The target is a DUF2383 domain-containing protein from Methylobacter, possibly just one domain of it: MHIETLNKLLKDELSSVETYQQVLEKIQEDATLGDAAYITPIYEEHKEAAASLQGQIRNLGGTPSEDSGAWGTWAEIVQGGANMLGKGAALKALQEGEKSGAEDYEEALQESDLPEEARSLIQTKLLPAQQSHIRTLERLLDVAAA

The starting design is a 72-residue minibinder: SSKARRREVRLSQIDFLLDLAFQLVDKIKAIASSSSDDDDDDDEEKIEELIKLIRIILKAITELIEELEEDQ

Computed backbone of the complex, before any changes:
């Protein structure tokens, strides 16, 4: 049960890593998405989150998922939104993905059998980082609308 | 409750995806209504890419609906 919960969170983070990696590659190719200074730290934090969850799963005797699940579709939505509708659509899609991940962290914290080390990791580091990403993307959206 | 919050988040995501899909349909309509002496093959290619993205969005909506049904 709790290994499945941690692997769900890991799949969320692996999806975020893939999505942000593609966004940063697009910025390098196109130079018109000038938010690299704000996006790169978010990407790095998702990589750190994935590594932390992998460590927790191994410490509990589980096997970390290598598969991001269905979130490859989300990466296509972010890229397609940027290409067809512009930067605002891409930023909004990124923010919705971050909100989904934050809800999954909040749901994990409601499980009474979550190991204390994993609970502490989520409460003090992973969820706050996710909430910070949502706020950063909100500011980027506000600038894009101005 | 956590079940209510999860439902609310999933419905919000569906709402966002539907709005995105409607914006893409508006793009198709704009291309179709502005077809003039411009290259029709370019317009068809753009419309095909927009339809492909709409299909991806609909798949994501379907998966979210399945998650809502599983919570029942």
């Amino acid at each position: 049960m709790h290994i499945e919960t941690l692997n769900k969170l890991l799949k969320d983070e692996l999806s975020s890593v893939e999505t942000y990696q593609q966004v940063l590659e697009k910025i390098q190719e196109d130079a018109t998405l000038g938010d690299a200074a704000y996006i790169t730290p978010i990407y790095e934090e998702h990589k750190e989150a994935a590594a932390s969850l992998q460590g927790q799963i191994r410490n509990l005797g589980g096997t970390p998922s290598e598969d991001s699940g269905a979130w490859g579709t989300w990466a296509e939505i972010v890229q397609g939104g940027a290409n067809m509708l512009g930067k605002g659509a891409a930023l909004k899609a990124l923010q919705e993905g971050e909100k989904s991940g934050a809800e999954d962290y909040e749901e994990a914290l409601q499980e009474s059998d979550l190991p204390e080390e994993a609970r502490s990791l989520i409460q003090t580091k992973l969820l706050p980082a996710q909430q910070s990403h949502i706020r950063t993307l909100e500011r980027l959206l506000d600038v894009a609308a101005a | 409750s956590s079940k209510a919050r999860r439902r609310e988040v999933r419905l919000s995501q569906i709402d966002f995806l539907l709005d995105l899909a409607f914006q893409l349909v508006d793009k198709i309509k704009a291309i179709a209504s502005s077809s003039s002496d411009d290259d029709d093959d370019d317009d068809e290619e753009k419309i095909e890419e927009l339809i492909k993205l709409i299909r991806i969005i609909l798949k994501a909506i379907t998966e979210l609906i399945e998650e809502l049904e599983e919570d029942q």

It lays two helices against a mostly helical face of the target. On the first, R6 and R10 form salt bridges with target E107 and D104, Q13 hydrogen-bonds to target S100, and F16 and L17 rest on target W74, with residues further along reaching target L85. The second helix covers the target's T73, E76, I77, G80 and M84. All structures and binding changes here come from computer prediction, not from lab measurement.

The first variant is E49D, on the second helix, where the glutamate lies against target M84. Predicted binding is unchanged. The shorter aspartate still reaches M84, so the extra methylene seems to matter little, and the starting design stays in place.

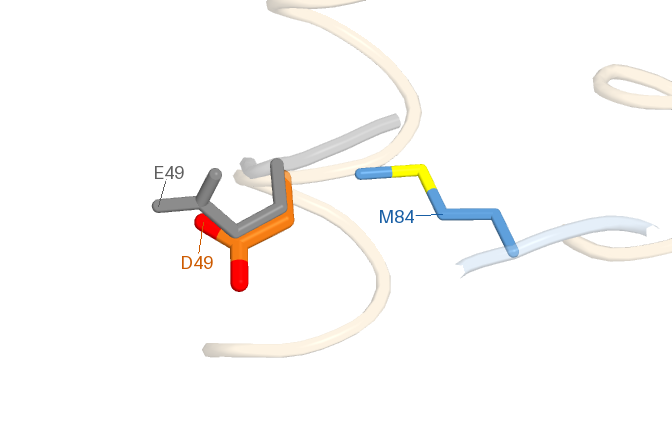
E49D beside target M84, with the old side chain in gray, the new one in orange and target residues in blue. Dashes in these pictures mark polar contacts in a single prediction; the text follows the consensus of the predictions, so the two can differ.

L24F replaces a first-helix leucine that touches only target L85. Predicted affinity increases, and this becomes the current lead. The ring keeps L85 and adds target G80, G81 and M84, although binder L17 loses contact with target W74 and I77. Glycines leave a helix surface open, and a broad, flat ring probably covers that patch better than leucine can.

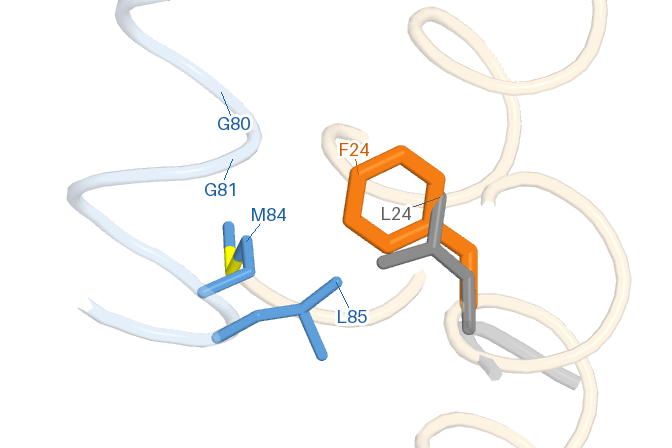
L24F with target G80, G81, M84 and L85.

A60L and L64I come together on the second helix, where A60 only grazes target I77 and L64 has no consistent partner. The pair makes a better predicted binder, and both replacements are carried forward. L60 sits against target W74 and I77, and I64 meets target W71. Binder F16 and L17 also pick up W74, while I56 loses target T73. Burying more tryptophan surface is the likely benefit, but the credit cannot be divided between the two.

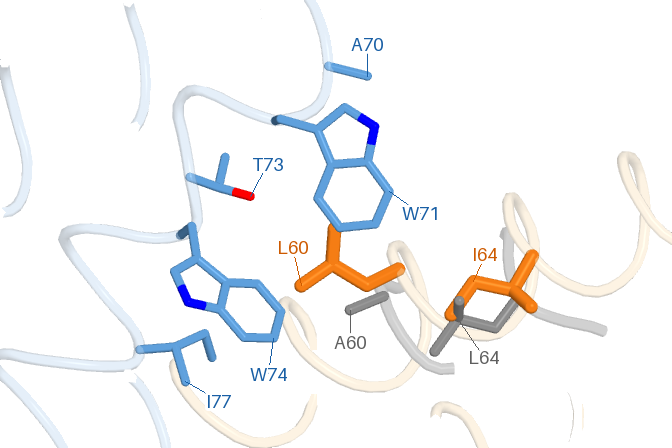
A60L and L64I with target A70, W71, T73, W74 and I77.

Q13Y changes the first-helix glutamine that hydrogen-bonds to target S100. Predicted binding is reduced, so glutamine stays. The tyrosine lies against target E96 and S100 and hydrogen-bonds to S100, including its backbone. Those contacts look favorable and do not explain the loss, though the ring may be too bulky for this polar spot.

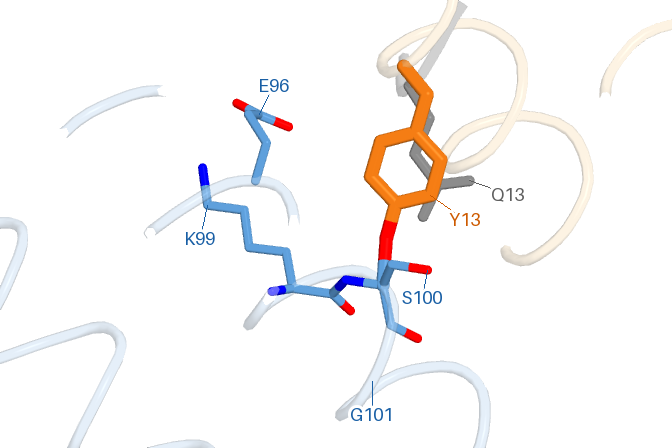
Q13Y with target E96, K99, S100 and G101.

The next variant combines Q13S, at the same S100 contact, with L53R, which replaces the second-helix leucine lying over target G80. Predicted affinity decreases sharply, and the model cannot place the binder reliably. Serine may be too short to reach a partner, and a charged arginine may be costly to bury against glycine. Either could be responsible, and neither is kept.

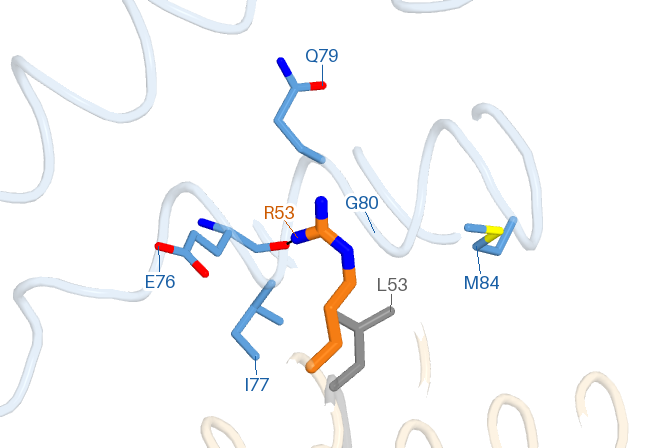
L53R with target E76, I77, Q79, G80 and M84.

L17I and L53F alter the leucines that contact target W74 and G80, respectively. This is a far poorer predicted binder than the current lead, with no trustworthy bound arrangement to inspect. Both replacements are hydrophobic, so shape is the likelier problem: isoleucine branches close to the backbone, and phenylalanine needs more room.

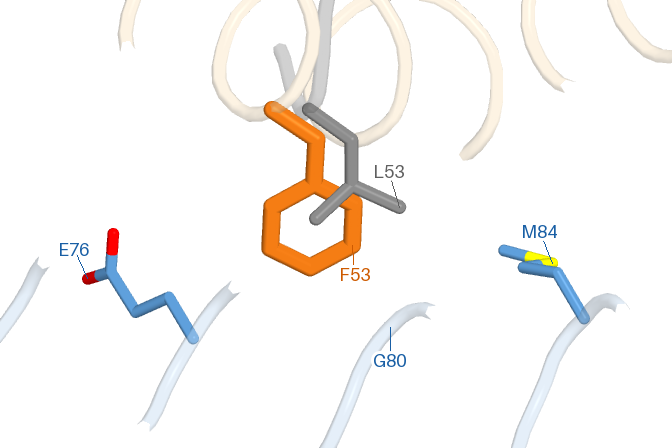
L53F with target E76, G80 and M84.

L53F, over target G80, is also tried with K52Q, which replaces a lysine that just brushes target E76. Predicted binding is greatly reduced, and the binder's placement is again uncertain. Suspicion falls on the shared phenylalanine, which may hold the helices apart, although it is not tested alone.

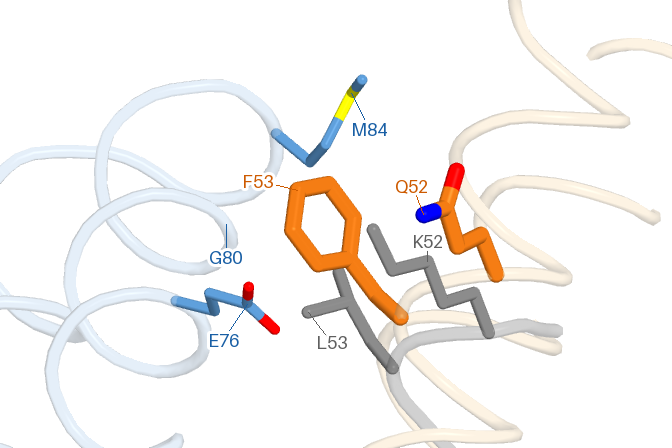
L53F and K52Q with target E76, G80 and M84.

K52A trims that lysine near target E76 to a methyl group. Predicted affinity holds steady, and the current lead stands. Alanine makes no lasting target contact, while binder R6 gains one with target E103. The lysine appears dispensable, which points further toward position 53 as the trouble in the previous pair.

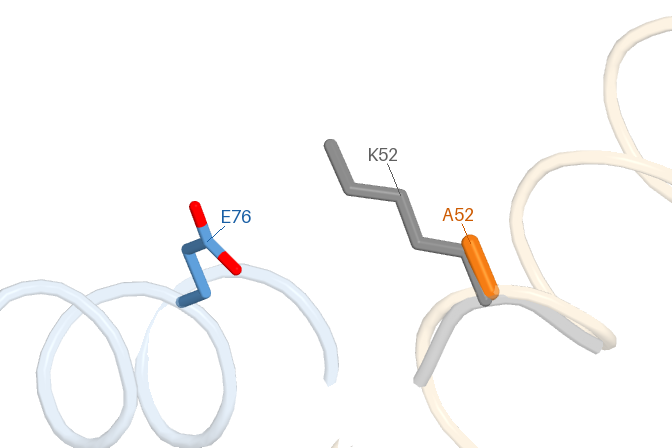
K52A with target E76.

E63D shortens a second-helix glutamate that rests against A70, in a target loop. Predicted binding is essentially unchanged, and glutamate is retained. Aspartate only skims A70, suggesting that this peripheral contact contributes little.

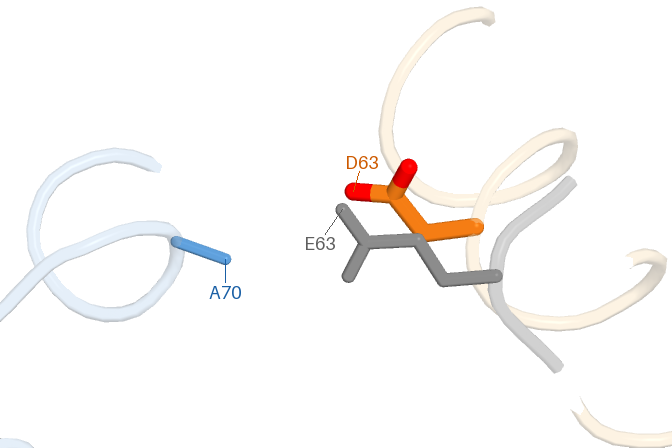
E63D with target A70.

F24T and I56Y replace the ring covering target G80, G81, M84 and L85 and the isoleucine against target E76 and I77. Predicted affinity decreases, and both are dropped. Threonine keeps only a faint contact with L85, and tyrosine holds E76 but loses I77. Contacts gained elsewhere, including binder L20 with target L85 and a hydrogen bond from binder Q13 to the target E96 backbone, evidently do not compensate. Uncovering either hydrophobic patch could account for the result.

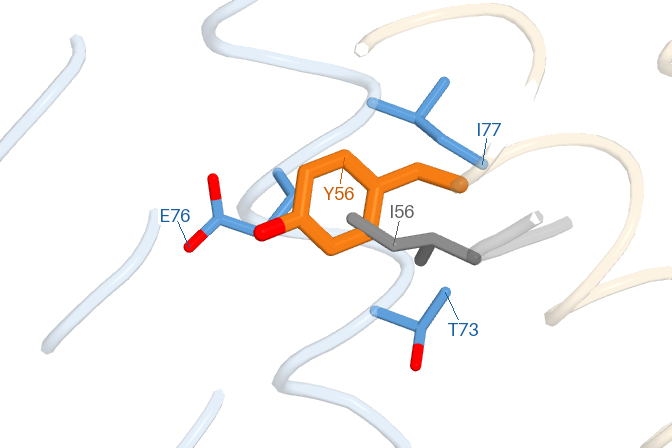
I56Y with target T73, E76 and I77.

Q13N shortens the glutamine bonded to target S100, and comes with I56L at the E76 and I77 contact. Predicted binding is improved, making this the current lead. Asparagine touches target W71 and hydrogen-bonds to target E96, while leucine spans target T73, E76 and I77. The compact amide may fit more neatly, and leucine, which favors helices and branches further out, may cover the surface better. Their separate shares are unknown.

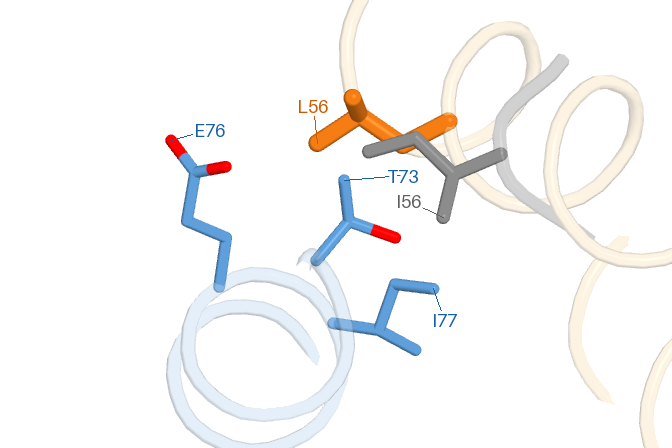
I56L with target T73, E76 and I77.

V9K and K46Q change a first-helix valine against target E103 and a second-helix lysine against target M84. Predicted affinity stays level, so neither is adopted. K9 keeps E103, hydrogen-bonds to target S100 and forms a salt bridge with target D104, while Q46 hardly reaches M84. Binder R5, however, loses its salt bridge with E103, so one charge pair may simply be traded for another.

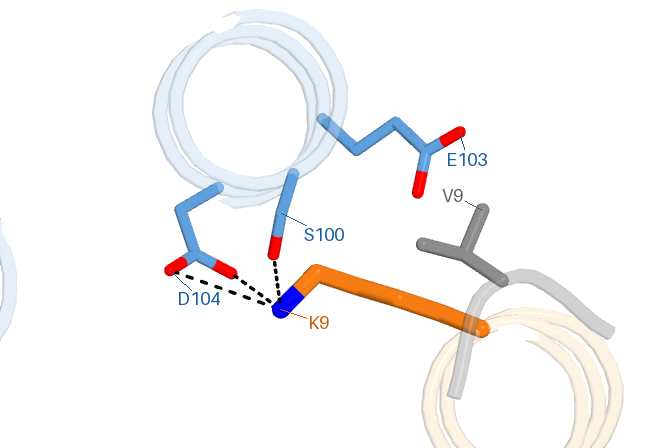
V9K with target S100, E103 and D104.

V9K, at the target E103 contact, is then paired with A32I, at a first-helix position with no stable target contact. This is neither a better nor a poorer predicted binder. I32 remains off the interface. Here K9 contacts only E103, and binder R5 again loses its bridge, which suggests that the lysine's extra bonds are loosely held.

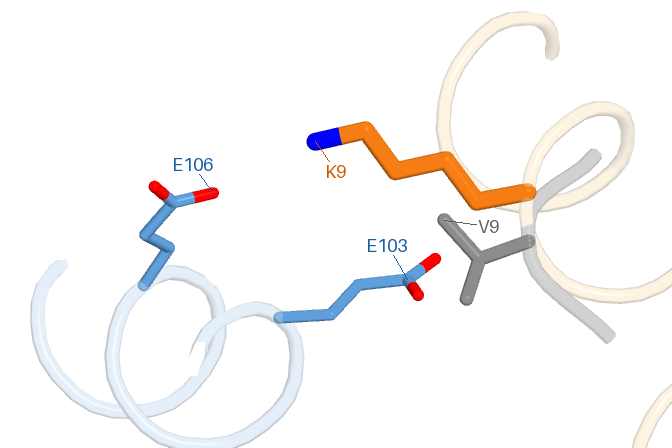
V9K with target E103 and E106.

V9K alone tests the valine beside target E103 without a second replacement. Predicted binding is unchanged, and valine stays. The lysine bonds to target S100 and D104, and binder R5 gives up E103, while binder R6 no longer sits close to the like-charged target K8. With several arginines already facing this acidic patch, another positive charge probably adds little.

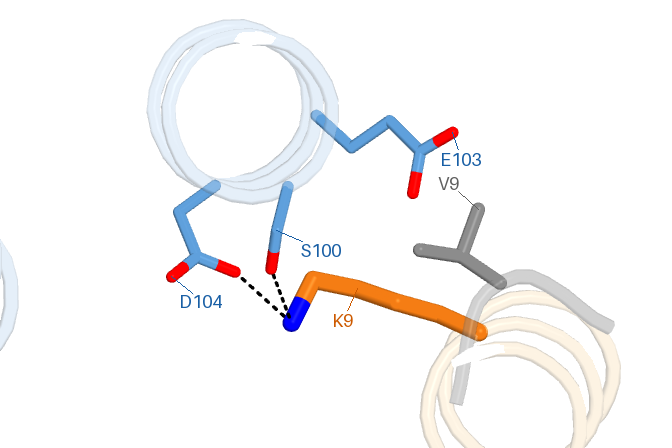
V9K with target S100, E103 and D104.

L53T puts a small polar residue in place of the leucine over target G80. The variant is a poorer predicted binder and is set aside. Threonine makes only glancing contact with target E76, I77 and G80, and a new hydrogen bond from binder E49 to target N83 does not make up for it. Taken with the arginine and phenylalanine variants, this suggests a site that needs a nonpolar side chain of about leucine's size.

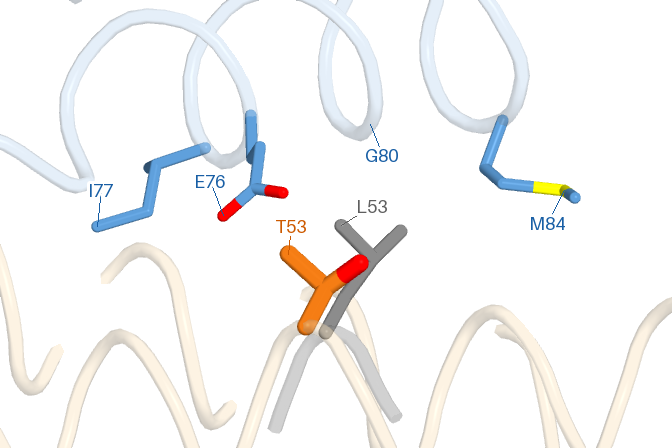
L53T with target E76, I77, G80 and M84.

L56V shrinks the leucine spanning target T73, E76 and I77. Predicted affinity decreases, so leucine is kept. Valine reaches only I77, and binder L60 loses its contact with target W71. The position seems to need leucine's reach, which fits the I56L result without proving that it drove that gain.

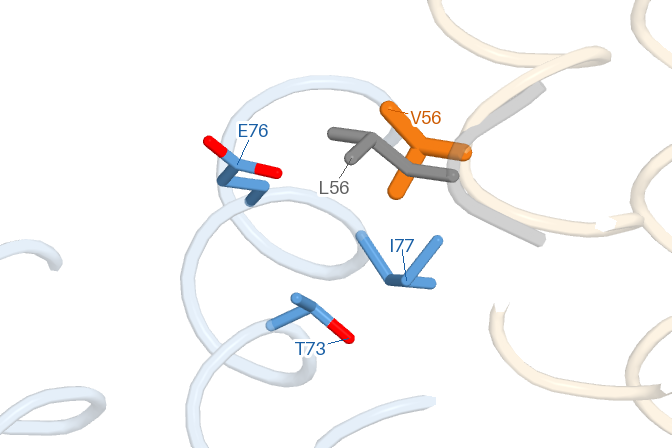
L56V with target T73, E76 and I77.

The best design overall carries Q13N, L24F, I56L, A60L and L64I. It is a much better predicted binder than the starting design, and its interface is modelled with confidence: SSKARRREVRLSNIDFLLDLAFQFVDKIKAIASSSSDDDDDDDEEKIEELIKLIRLILKLITEIIEELEEDQ

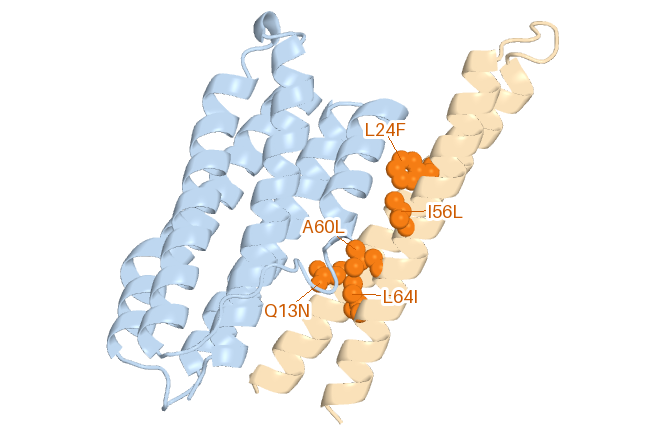
The final complex, with the target in pale blue, the binder in pale orange and side chains that differ from the start as orange spheres.

For this target, the predictions favor well-fitted hydrophobic coverage from W71 to L85. The clearest single gain is an aromatic ring at binder position 24, over target G80, G81, M84 and L85. Leucine is preferred at 53, against target G80, and at 56, across target T73, E76 and I77. L60 and I64, favored as a pair, cover the target tryptophans along with F16 and L17. At 13, the best design has a small amide bonded to target E96, while its R5, R6 and R10 pair with the acidic target residues E103, D104, E106 and E107.

The predictions argue against tyrosine at 13 and against shrinking 53 or 56. Large or charged residues at 53 also look risky, though that evidence comes from paired replacements. The changes tried at 9, 32, 46, 49 and 63, and alanine at 52, make little predicted difference, so the fit over the target's glycines and tryptophans looks more important than extra charge at the rim.